Interviewer: The target is a helix-turn-helix domain-containing protein from Actinomycetes.

Target sequence: MSAPGNGSGPSWRLYRIPEAMQLLSLSRTVIYEQIRAGRLRSVRQGRARLIPADAIADYVALLITESGHDDGRPA

Starting antibody Fv: VH: QVQLQESGPGLVKPSQTLSLTCSFSGFSLSKFILFVGWIRQPSGKGLEWLAYIFYDDSTDYNPSLKSRLTISKDTSKNQVSLKITSVTAADTAVYFCARAILHSFDYWGQGTLVTVSS VL: DIQMTQSTSSLSASVGDRVTITCRASQRIDTFLAWYQQKPGKAVKLLIYYTSYLLSGVPSRFSGSGSGTDYTLTISSLQQEDFATYFCQQLFSSPPTFGQGTKLEIK

Backbone model:
Amino acid sequence: MSAPGNGSGPSWRLYRIPEAMQLLSLSRTVIYEQIRAGRLRSVRQGRARLIPADAIADYVALLITESGHDDGRPA
Amino acid sequence: QVQLQESGPGLVKPSQTLSLTCSFSGFSLSKFILFVGWIRQPSGKGLEWLAYIFYDDSTDYNPSLKSRLTISKDTSKNQVSLKITSVTAADTAVYFCARAILHSFDYWGQGTLVTVSS
Amino acid sequence: DIQMTQSTSSLSASVGDRVTITCRASQRIDTFLAWYQQKPGKAVKLLIYYTSYLLSGVPSRFSGSGSGTDYTLTISSLQQEDFATYFCQQLFSSPPTFGQGTKLEIK
Repeated sequence: MSAPGNGSGPSWRLYRIPEAMQLLSLSRTVIYEQIRAGRLRSVRQGRARLIPADAIADYVALLITESGHDDGRPA
Repeated sequence: QVQLQESGPGLVKPSQTLSLTCSFSGFSLSKFILFVGWIRQPSGKGLEWLAYIFYDDSTDYNPSLKSRLTISKDTSKNQVSLKITSVTAADTAVYFCARAILHSFDYWGQGTLVTVSS
Repeated sequence: DIQMTQSTSSLSASVGDRVTITCRASQRIDTFLAWYQQKPGKAVKLLIYYTSYLLSGVPSRFSGSGSGTDYTLTISSLQQEDFATYFCQQLFSSPPTFGQGTKLEIK
């Protein structure tokens, strides 16, 4: 088992929907809406829908960008 | 331009209720996946999260303080309020409100000092 | 609750130095970690979220890394404006919890 501990990227983990709900503090309904809209990537393994760790990171970045975060200015 | 500002009483006597208000502009809590939270910092100490209120009106509280905390919002005024009952000297701190996106606090107010003293 | 530990409370450095600030979680947090900068009299600033994602407008001399329980913030060439207190925060589970802070002081 190779160590996944590189210092610059998200983990290689896949999360089940209840885990993603907890990590994102979003309801199941909202998560599925974001998946359908193409904003939150997911993969299927059999019956399960799973969220890659790097999809969570990209989703957080998307939300921060959409919130109108201002470059370099103090809050 | 997102801004948040705390308002509080400055001085509160022990056993009373501390009431804080966060006034914000540049975003709406009802429009998208945004949270407002309260964090406090006693002098020379670390940050302690107190509560969130979510875009959908749900709330979450620090379990160690939950029995004493109430967070609420007034969407018509763009305000979030926090009440802390039965205060003691241990509640003396700078109190911050901050916007959160998925537990990351991307905009903070400047903080308001509250001192609990006789 | 997940405890976040910054073992160094104060660190002295000079302009131009490479500085590393560490943060350890009491359990694995799967890279769900943010870094903040706090200066007296100013609002707290989010610098980095999800271990290594730099907030837009934060200078590229700031970087973050880590996995499992061990995380670092690195400033590659320290500038005068970087003297501040730095906090880590885990994003993995409620309640969100913060490190005690590392104060970066001019040598």

Designer: All structures and outcomes here are predicted rather than measured, so real binding may differ.

Interviewer: With each chain numbered sequentially, the first design combines L:D30Y and L:Y49I in the antibody's light chain. What happens?

Designer: L:Asp30 forms a salt bridge with the target's Arg13 and a hydrogen bond with its Tyr15, while the framework residue L:Tyr49 rests against its Val60, Ala61 and Ile64. Predicted binding is much weaker with these replacements. The model cannot place the antibody reliably, so either the lost charge or the lost ring could be responsible.

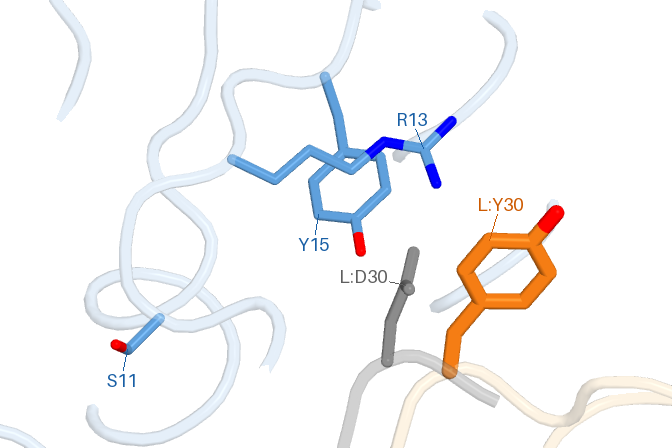
L:D30Y near target Ser11, Arg13 and Tyr15, with the old side chain gray, the new one orange and target residues blue. Each close-up shows one of several predicted models, with close polar atoms joined by dashes; the text goes by what most predictions agree on, which may be fewer bonds.

Interviewer: What about L:Y53D in CDR-L2?

Designer: L:Tyr53 lies over the target's Ala57 and Ala61 and hydrogen-bonds to its Asp58. This design is far less likely to bind than the start, by the model. No dependable structure emerges, but aspartate probably leaves the alanines uncovered and repels Asp58.

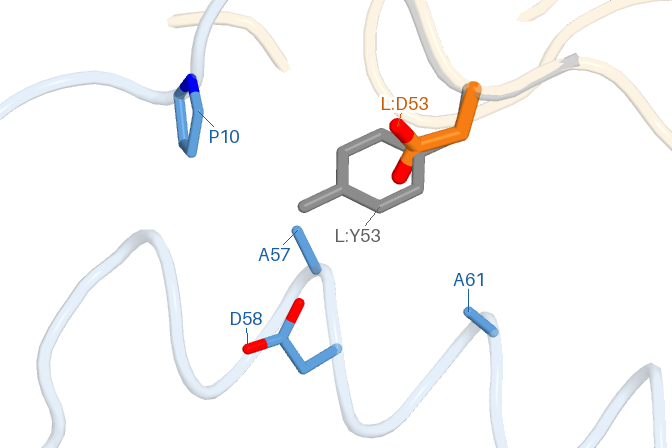
L:Y53D laid onto the earlier pose, with target Pro10, Ala57, Asp58 and Ala61.

Interviewer: How do H:R99K and L:F32Y fare together?

Designer: H:Arg99, in the heavy chain's CDR-H3, just grazes the target's Ser67. L:Phe32, in CDR-L1, sits against the target's Tyr15, Leu23 and Ile56. Predicted affinity is much lower, so the start remains the incumbent. The new contacts are uncertain. An added hydroxyl may suit that greasy patch poorly, or lysine may be an inadequate substitute for arginine.

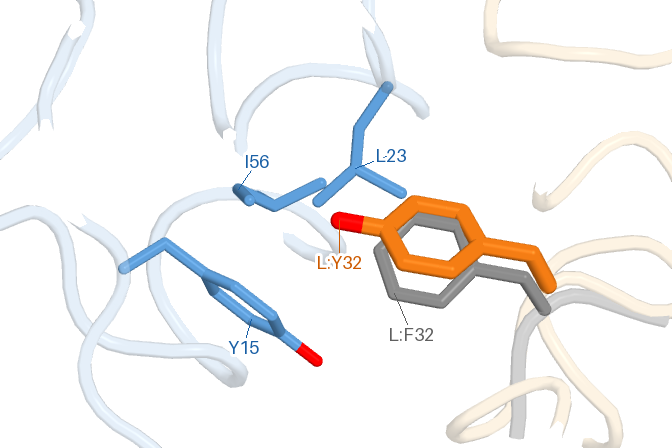
L:F32Y superimposed on the earlier pose, beside target Tyr15, Leu23 and Ile56.

Interviewer: And H:I33Y in CDR-H1?

Designer: H:Ile33 touches the target's Leu26 and Val30. The design is predicted to bind better and becomes the incumbent. The antibody shifts, with H:Tyr33 meeting the target's Leu63, while H:Leu102 loses touch with the target's Tyr59 and Val60. A broad ring against that helix may outweigh those losses, though the whole interface has adjusted.

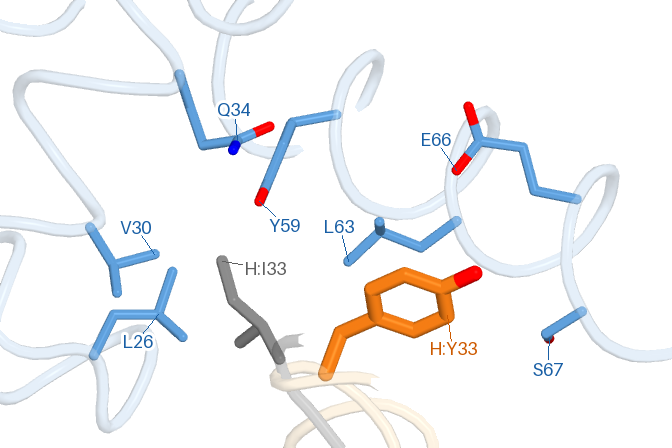
H:I33Y among target Leu26, Val30, Gln34, Tyr59, Leu63, Glu66 and Ser67.

Interviewer: What if that position changes again, with H:Y33P?

Designer: That removes the ring resting on the target's Leu63. Predicted binding is weaker, and the tyrosine stays. The variant has no trustworthy placement, but proline presumably cannot reach as far and may also bend the loop.

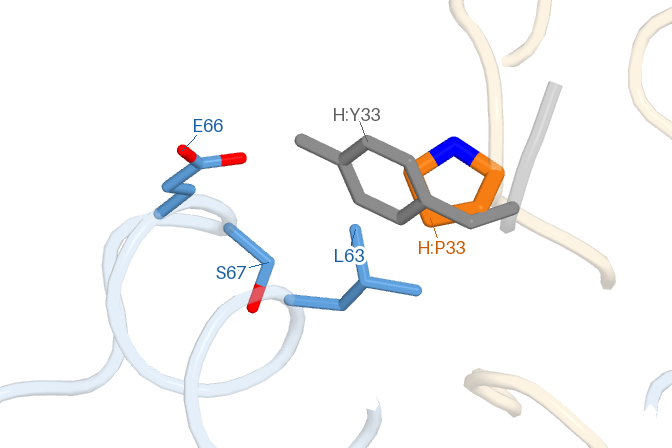
H:Y33P near target Leu63, Glu66 and Ser67.

Interviewer: What does H:R99Y do?

Designer: In the incumbent, H:Arg99 leans on the target's Ser67 and hydrogen-bonds to its backbone. The replacement is predicted to destabilize the complex greatly. Without a reliable structure, I can only infer that a rigid ring cannot reproduce the bond that flexible arginine makes at this helix end.

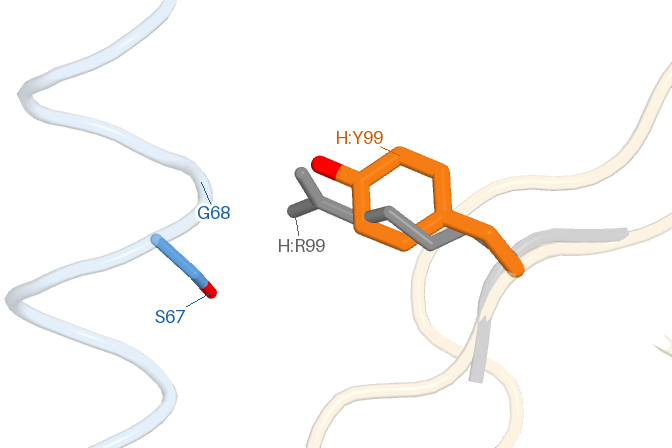
H:R99Y laid onto the earlier pose, with target Ser67 and Gly68.

Interviewer: How about H:I101Q with L:F32N?

Designer: H:Ile101, in CDR-H3, contacts the target's Leu63, Ile64 and Ser67, and L:Phe32 covers its Tyr15, Leu23 and Ile56. The design is predicted to bind far worse, and its position on the target is unclear. Both replacements put polar amides at largely hydrophobic sites, which is the likely cost, although their shares cannot be separated.

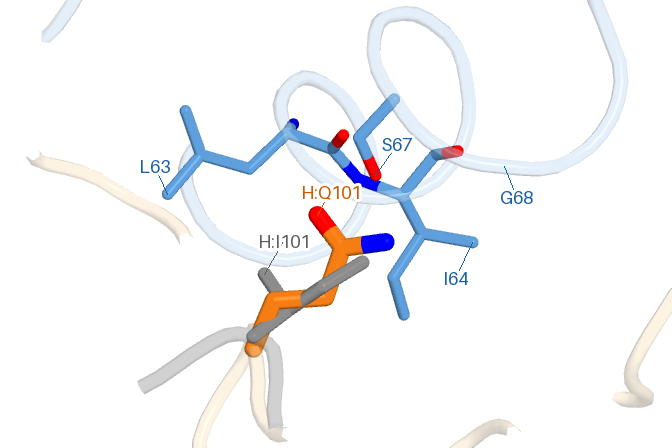
H:I101Q superimposed on the earlier pose, near target Leu63, Ile64, Ser67 and Gly68.

Interviewer: What comes of H:F32P with L:Y50F?

Designer: H:Phe32, in CDR-H1, now lies against the target's Leu26, Val30 and Gln34. L:Tyr50, in CDR-L2, touches the target's Ala57 and hydrogen-bonds to the backbone of its Ala53. Predicted affinity is much higher, and both replacements join H:I33Y in the incumbent.

The antibody shifts again. H:Pro32 keeps contact with target Val30, L:Phe50 settles against target Ile56, Ala57 and Val60, and H:Leu102 regains target Tyr59. Dropping the hydroxyl may let the ring fit this nonpolar helix face more closely, and proline may steady its loop, but neither can take the credit alone.

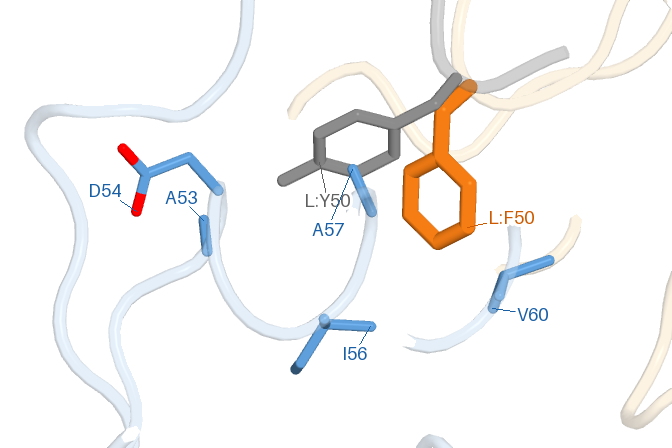
L:Y50F beside target Ala53, Asp54, Ile56, Ala57 and Val60.

Interviewer: And H:L102K together with L:S56N?

Designer: H:Leu102, in CDR-H3, nestles among the target's Leu24, Leu26, Tyr59 and Leu63, whereas L:Ser56, in CDR-L2, has no consistent partner. By the model, this design is much less likely to bind. It yields no convincing arrangement. Burying a charge among leucines is the likelier cause, though the lysine is not assessed alone.

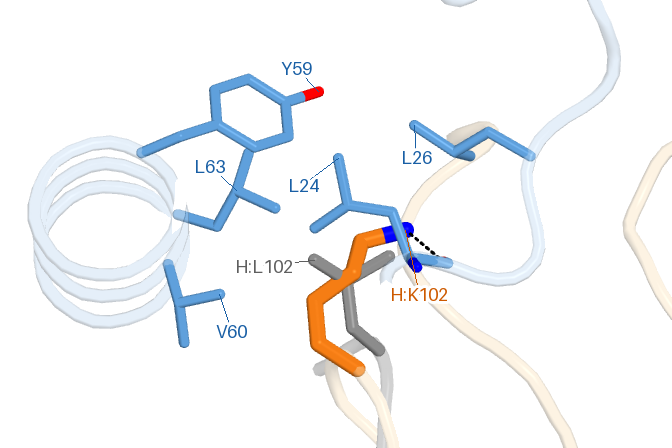
H:L102K among target Leu24, Leu26, Tyr59, Val60 and Leu63.

Interviewer: How does H:R99L compare with the incumbent?

Designer: H:Arg99 still bonds to the backbone of the target's Ser67. With leucine, predicted binding is far weaker. The new contacts cannot be read with confidence, but leucine's side chain donates no hydrogen bond, and hydrophobic bulk apparently does not compensate.

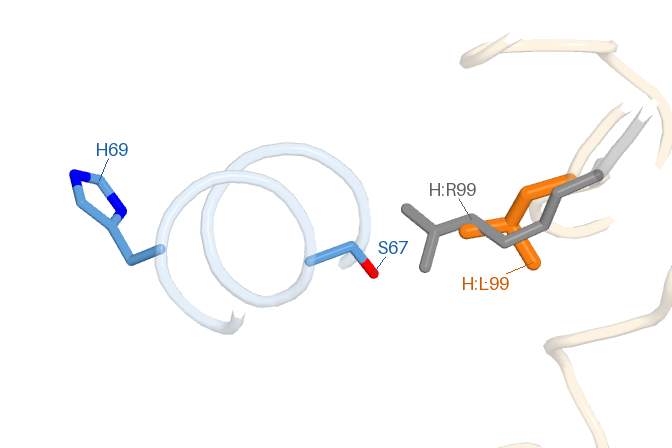
H:R99L near target Ser67 and His69.

Interviewer: What about H:I101S and L:F50M?

Designer: H:Ile101 meets the target's Leu63 and Ile64, and L:Phe50 meets Ile56, Ala57 and Val60 along the same target helix. The pair is predicted to destabilize the complex severely, leaving no well-defined placement. Serine is small and polar, and methionine is flexible and lacks a flat ring, so either could loosen the fit.

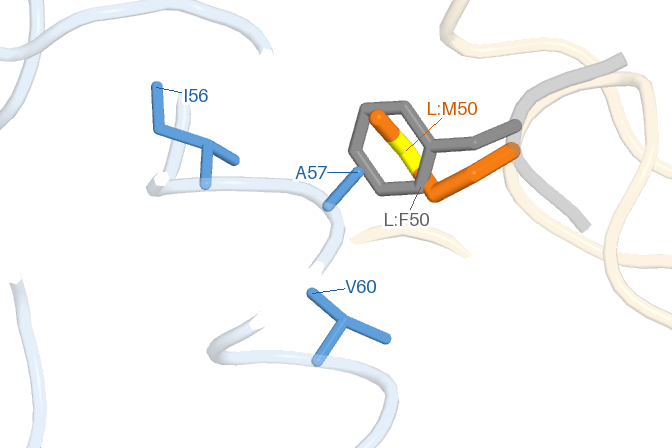
L:F50M laid onto the earlier pose, with target Ile56, Ala57 and Val60.

Interviewer: What happens with H:P32R and L:F92Y?

Designer: H:Pro32 touches the target's Val30, and L:Phe92, in CDR-L3, touches its Leu23. Predicted affinity is much lower. Yet both contacts survive, H:Arg32 adds a salt bridge to target Glu33, and L:Tyr92 adds a hydrogen bond to target Arg13. The contacts do not explain this result, and extra polar bonds alone are a poor guide.

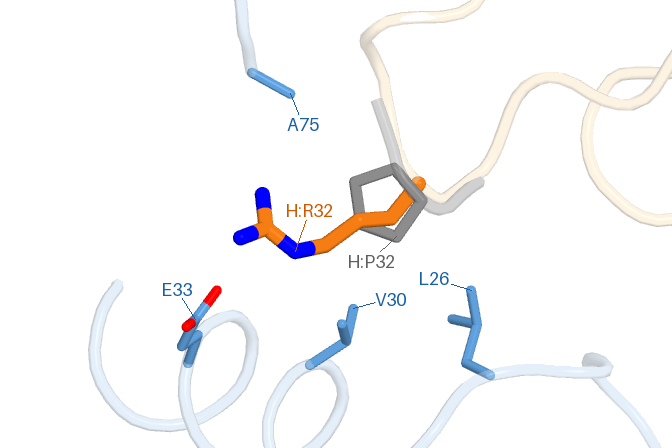
H:P32R with target Leu26, Val30, Glu33 and Ala75.

Interviewer: And L:T31I in CDR-L1?

Designer: L:Thr31 only brushes the target's Pro10. Predicted binding is stronger with isoleucine, which is carried into the incumbent. L:Ile31 rests on the target's Ala53, although L:Asp30 loses its salt bridge to target Arg13. A nonpolar contact with the helix may be worth more here than that charge pair.

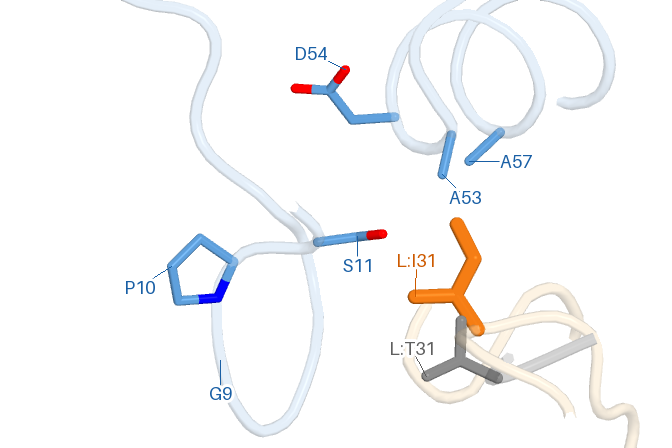
L:T31I near target Gly9, Pro10, Ser11, Ala53, Asp54 and Ala57.

Interviewer: From there, what do L:D30Y and L:Y49V do?

Designer: L:Asp30 now hydrogen-bonds to the target's Ser11 and Tyr15, and L:Tyr49 spans its Val60, Ala61 and Ile64. The design is predicted to bind worse. L:Tyr30 trades those bonds for contact with target Pro10, and L:Val49 reaches only target Ile64. Either loss could matter, as with the earlier pair at these positions.

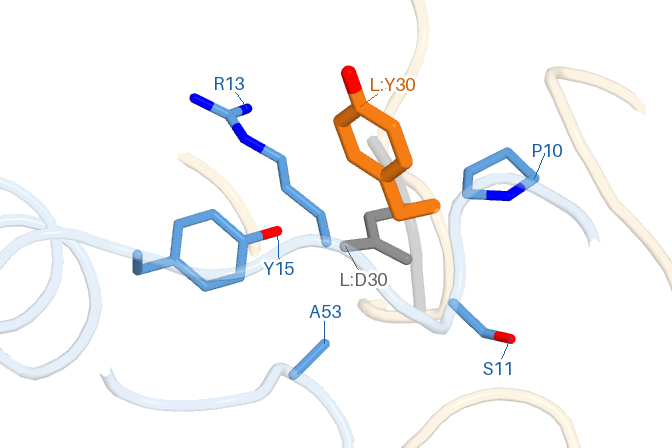
L:D30Y beside target Pro10, Ser11, Arg13, Tyr15 and Ala53.

Interviewer: How does H:R99A fare?

Designer: It removes the side chain bonded to the backbone of target Ser67. The model finds this design far less likely to bind and offers no reliable structure. Since tyrosine, leucine and alanine all cost heavily, the position probably needs arginine's combination of reach and hydrogen bonding, and perhaps its charge.

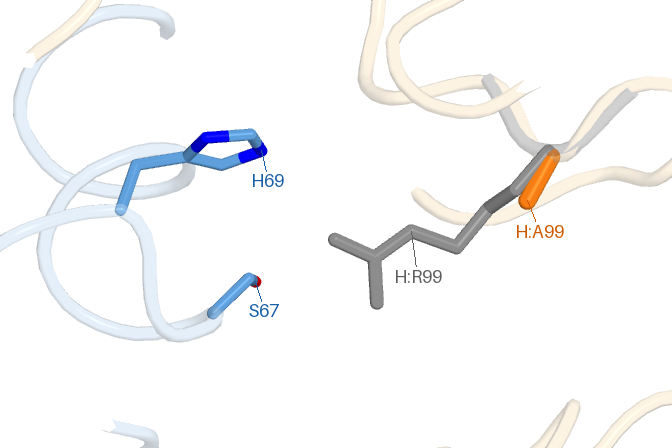
H:R99A superimposed on the earlier pose, near target Ser67 and His69.

Interviewer: What about L:P96Y in CDR-L3?

Designer: L:Pro96 makes no lasting contact with the target. Predicted affinity is about the same, so the incumbent stays. L:Tyr96 skims target Ser25, H:Leu102 gains target Val60, and L:Asp30 recovers its salt bridge with target Arg13. However, L:Arg28 also comes close to that arginine, and repulsion may offset the gains.

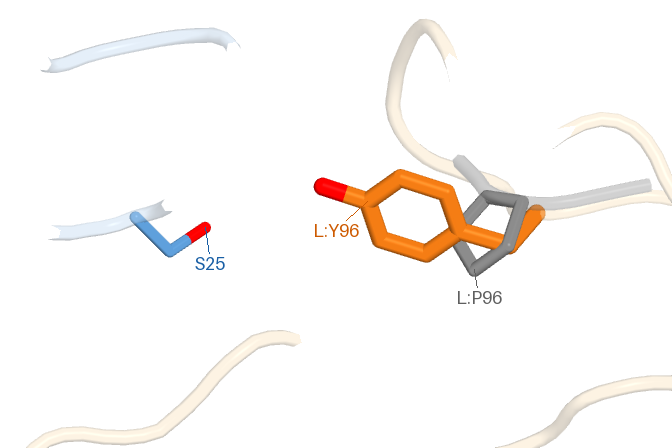
L:P96Y beside target Ser25.

Interviewer: And H:Y107Q with L:S56Y?

Designer: H:Tyr107, in CDR-H3, lies against the target's His69, while L:Ser56 has no regular contact. Predicted binding is essentially unchanged, and neither replacement is kept. H:Gln107 lets go of that histidine and L:Tyr56 takes it up, so one ring may be standing in for the other.

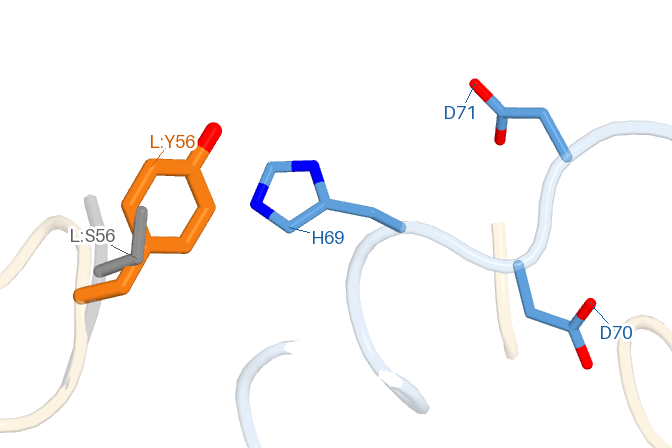
L:S56Y near target His69, Asp70 and Asp71.

Interviewer: Which design comes out best overall?

Designer: The one carrying H:F32P, H:I33Y, L:T31I and L:Y50F. It is predicted to bind far better than the start, with a confidently modelled interface.

Its sequence: VH: QVQLQESGPGLVKPSQTLSLTCSFSGFSLSKPYLFVGWIRQPSGKGLEWLAYIFYDDSTDYNPSLKSRLTISKDTSKNQVSLKITSVTAADTAVYFCARAILHSFDYWGQGTLVTVSS VL: DIQMTQSTSSLSASVGDRVTITCRASQRIDIFLAWYQQKPGKAVKLLIYFTSYLLSGVPSRFSGSGSGTDYTLTISSLQQEDFATYFCQQLFSSPPTFGQGTKLEIK

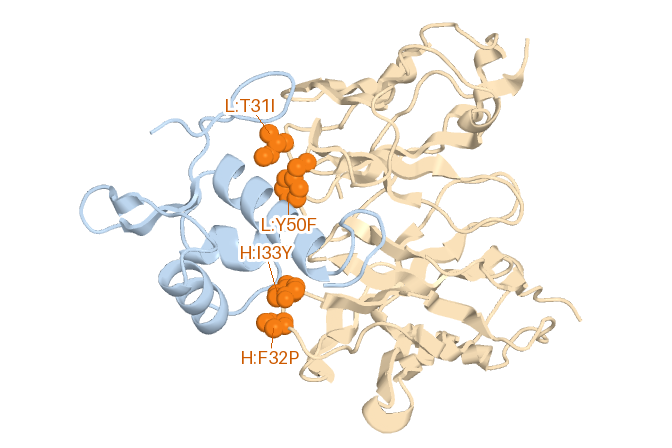
The whole final complex, with the target pale blue, the binder pale orange and side chains that differ from the start as orange spheres.

Interviewer: What does this target want from a binder?

Designer: The predictions favor hydrophobic cover along the target helix from Ala53 to Ile64. Aliphatic side chains supply it at L:Ile31, H:Ile101 and H:Leu102, and rings at L:Tyr49, L:Phe50, L:Tyr53 and H:Tyr33. Nearby, L:Phe32 and L:Phe92 cover the target's Tyr15 and Leu23, and compact H:Pro32 meets its Val30.

Around that core, they favor particular hydrogen bonds, most clearly from H:Arg99 to the backbone of target Ser67. The best design also bonds L:Tyr53 to target Asp58, L:Asp30 to target Ser11 and Tyr15, and H:His103, which is never varied, to target Ser25 and the Leu23 backbone.

They disfavor replacing H:Arg99, putting an acid beside target Asp58, or swapping H:Tyr33 for proline. They also appear to disfavor shrinking L:Tyr49 or adding charged or polar groups to the hydrophobic core, though that evidence comes from paired replacements.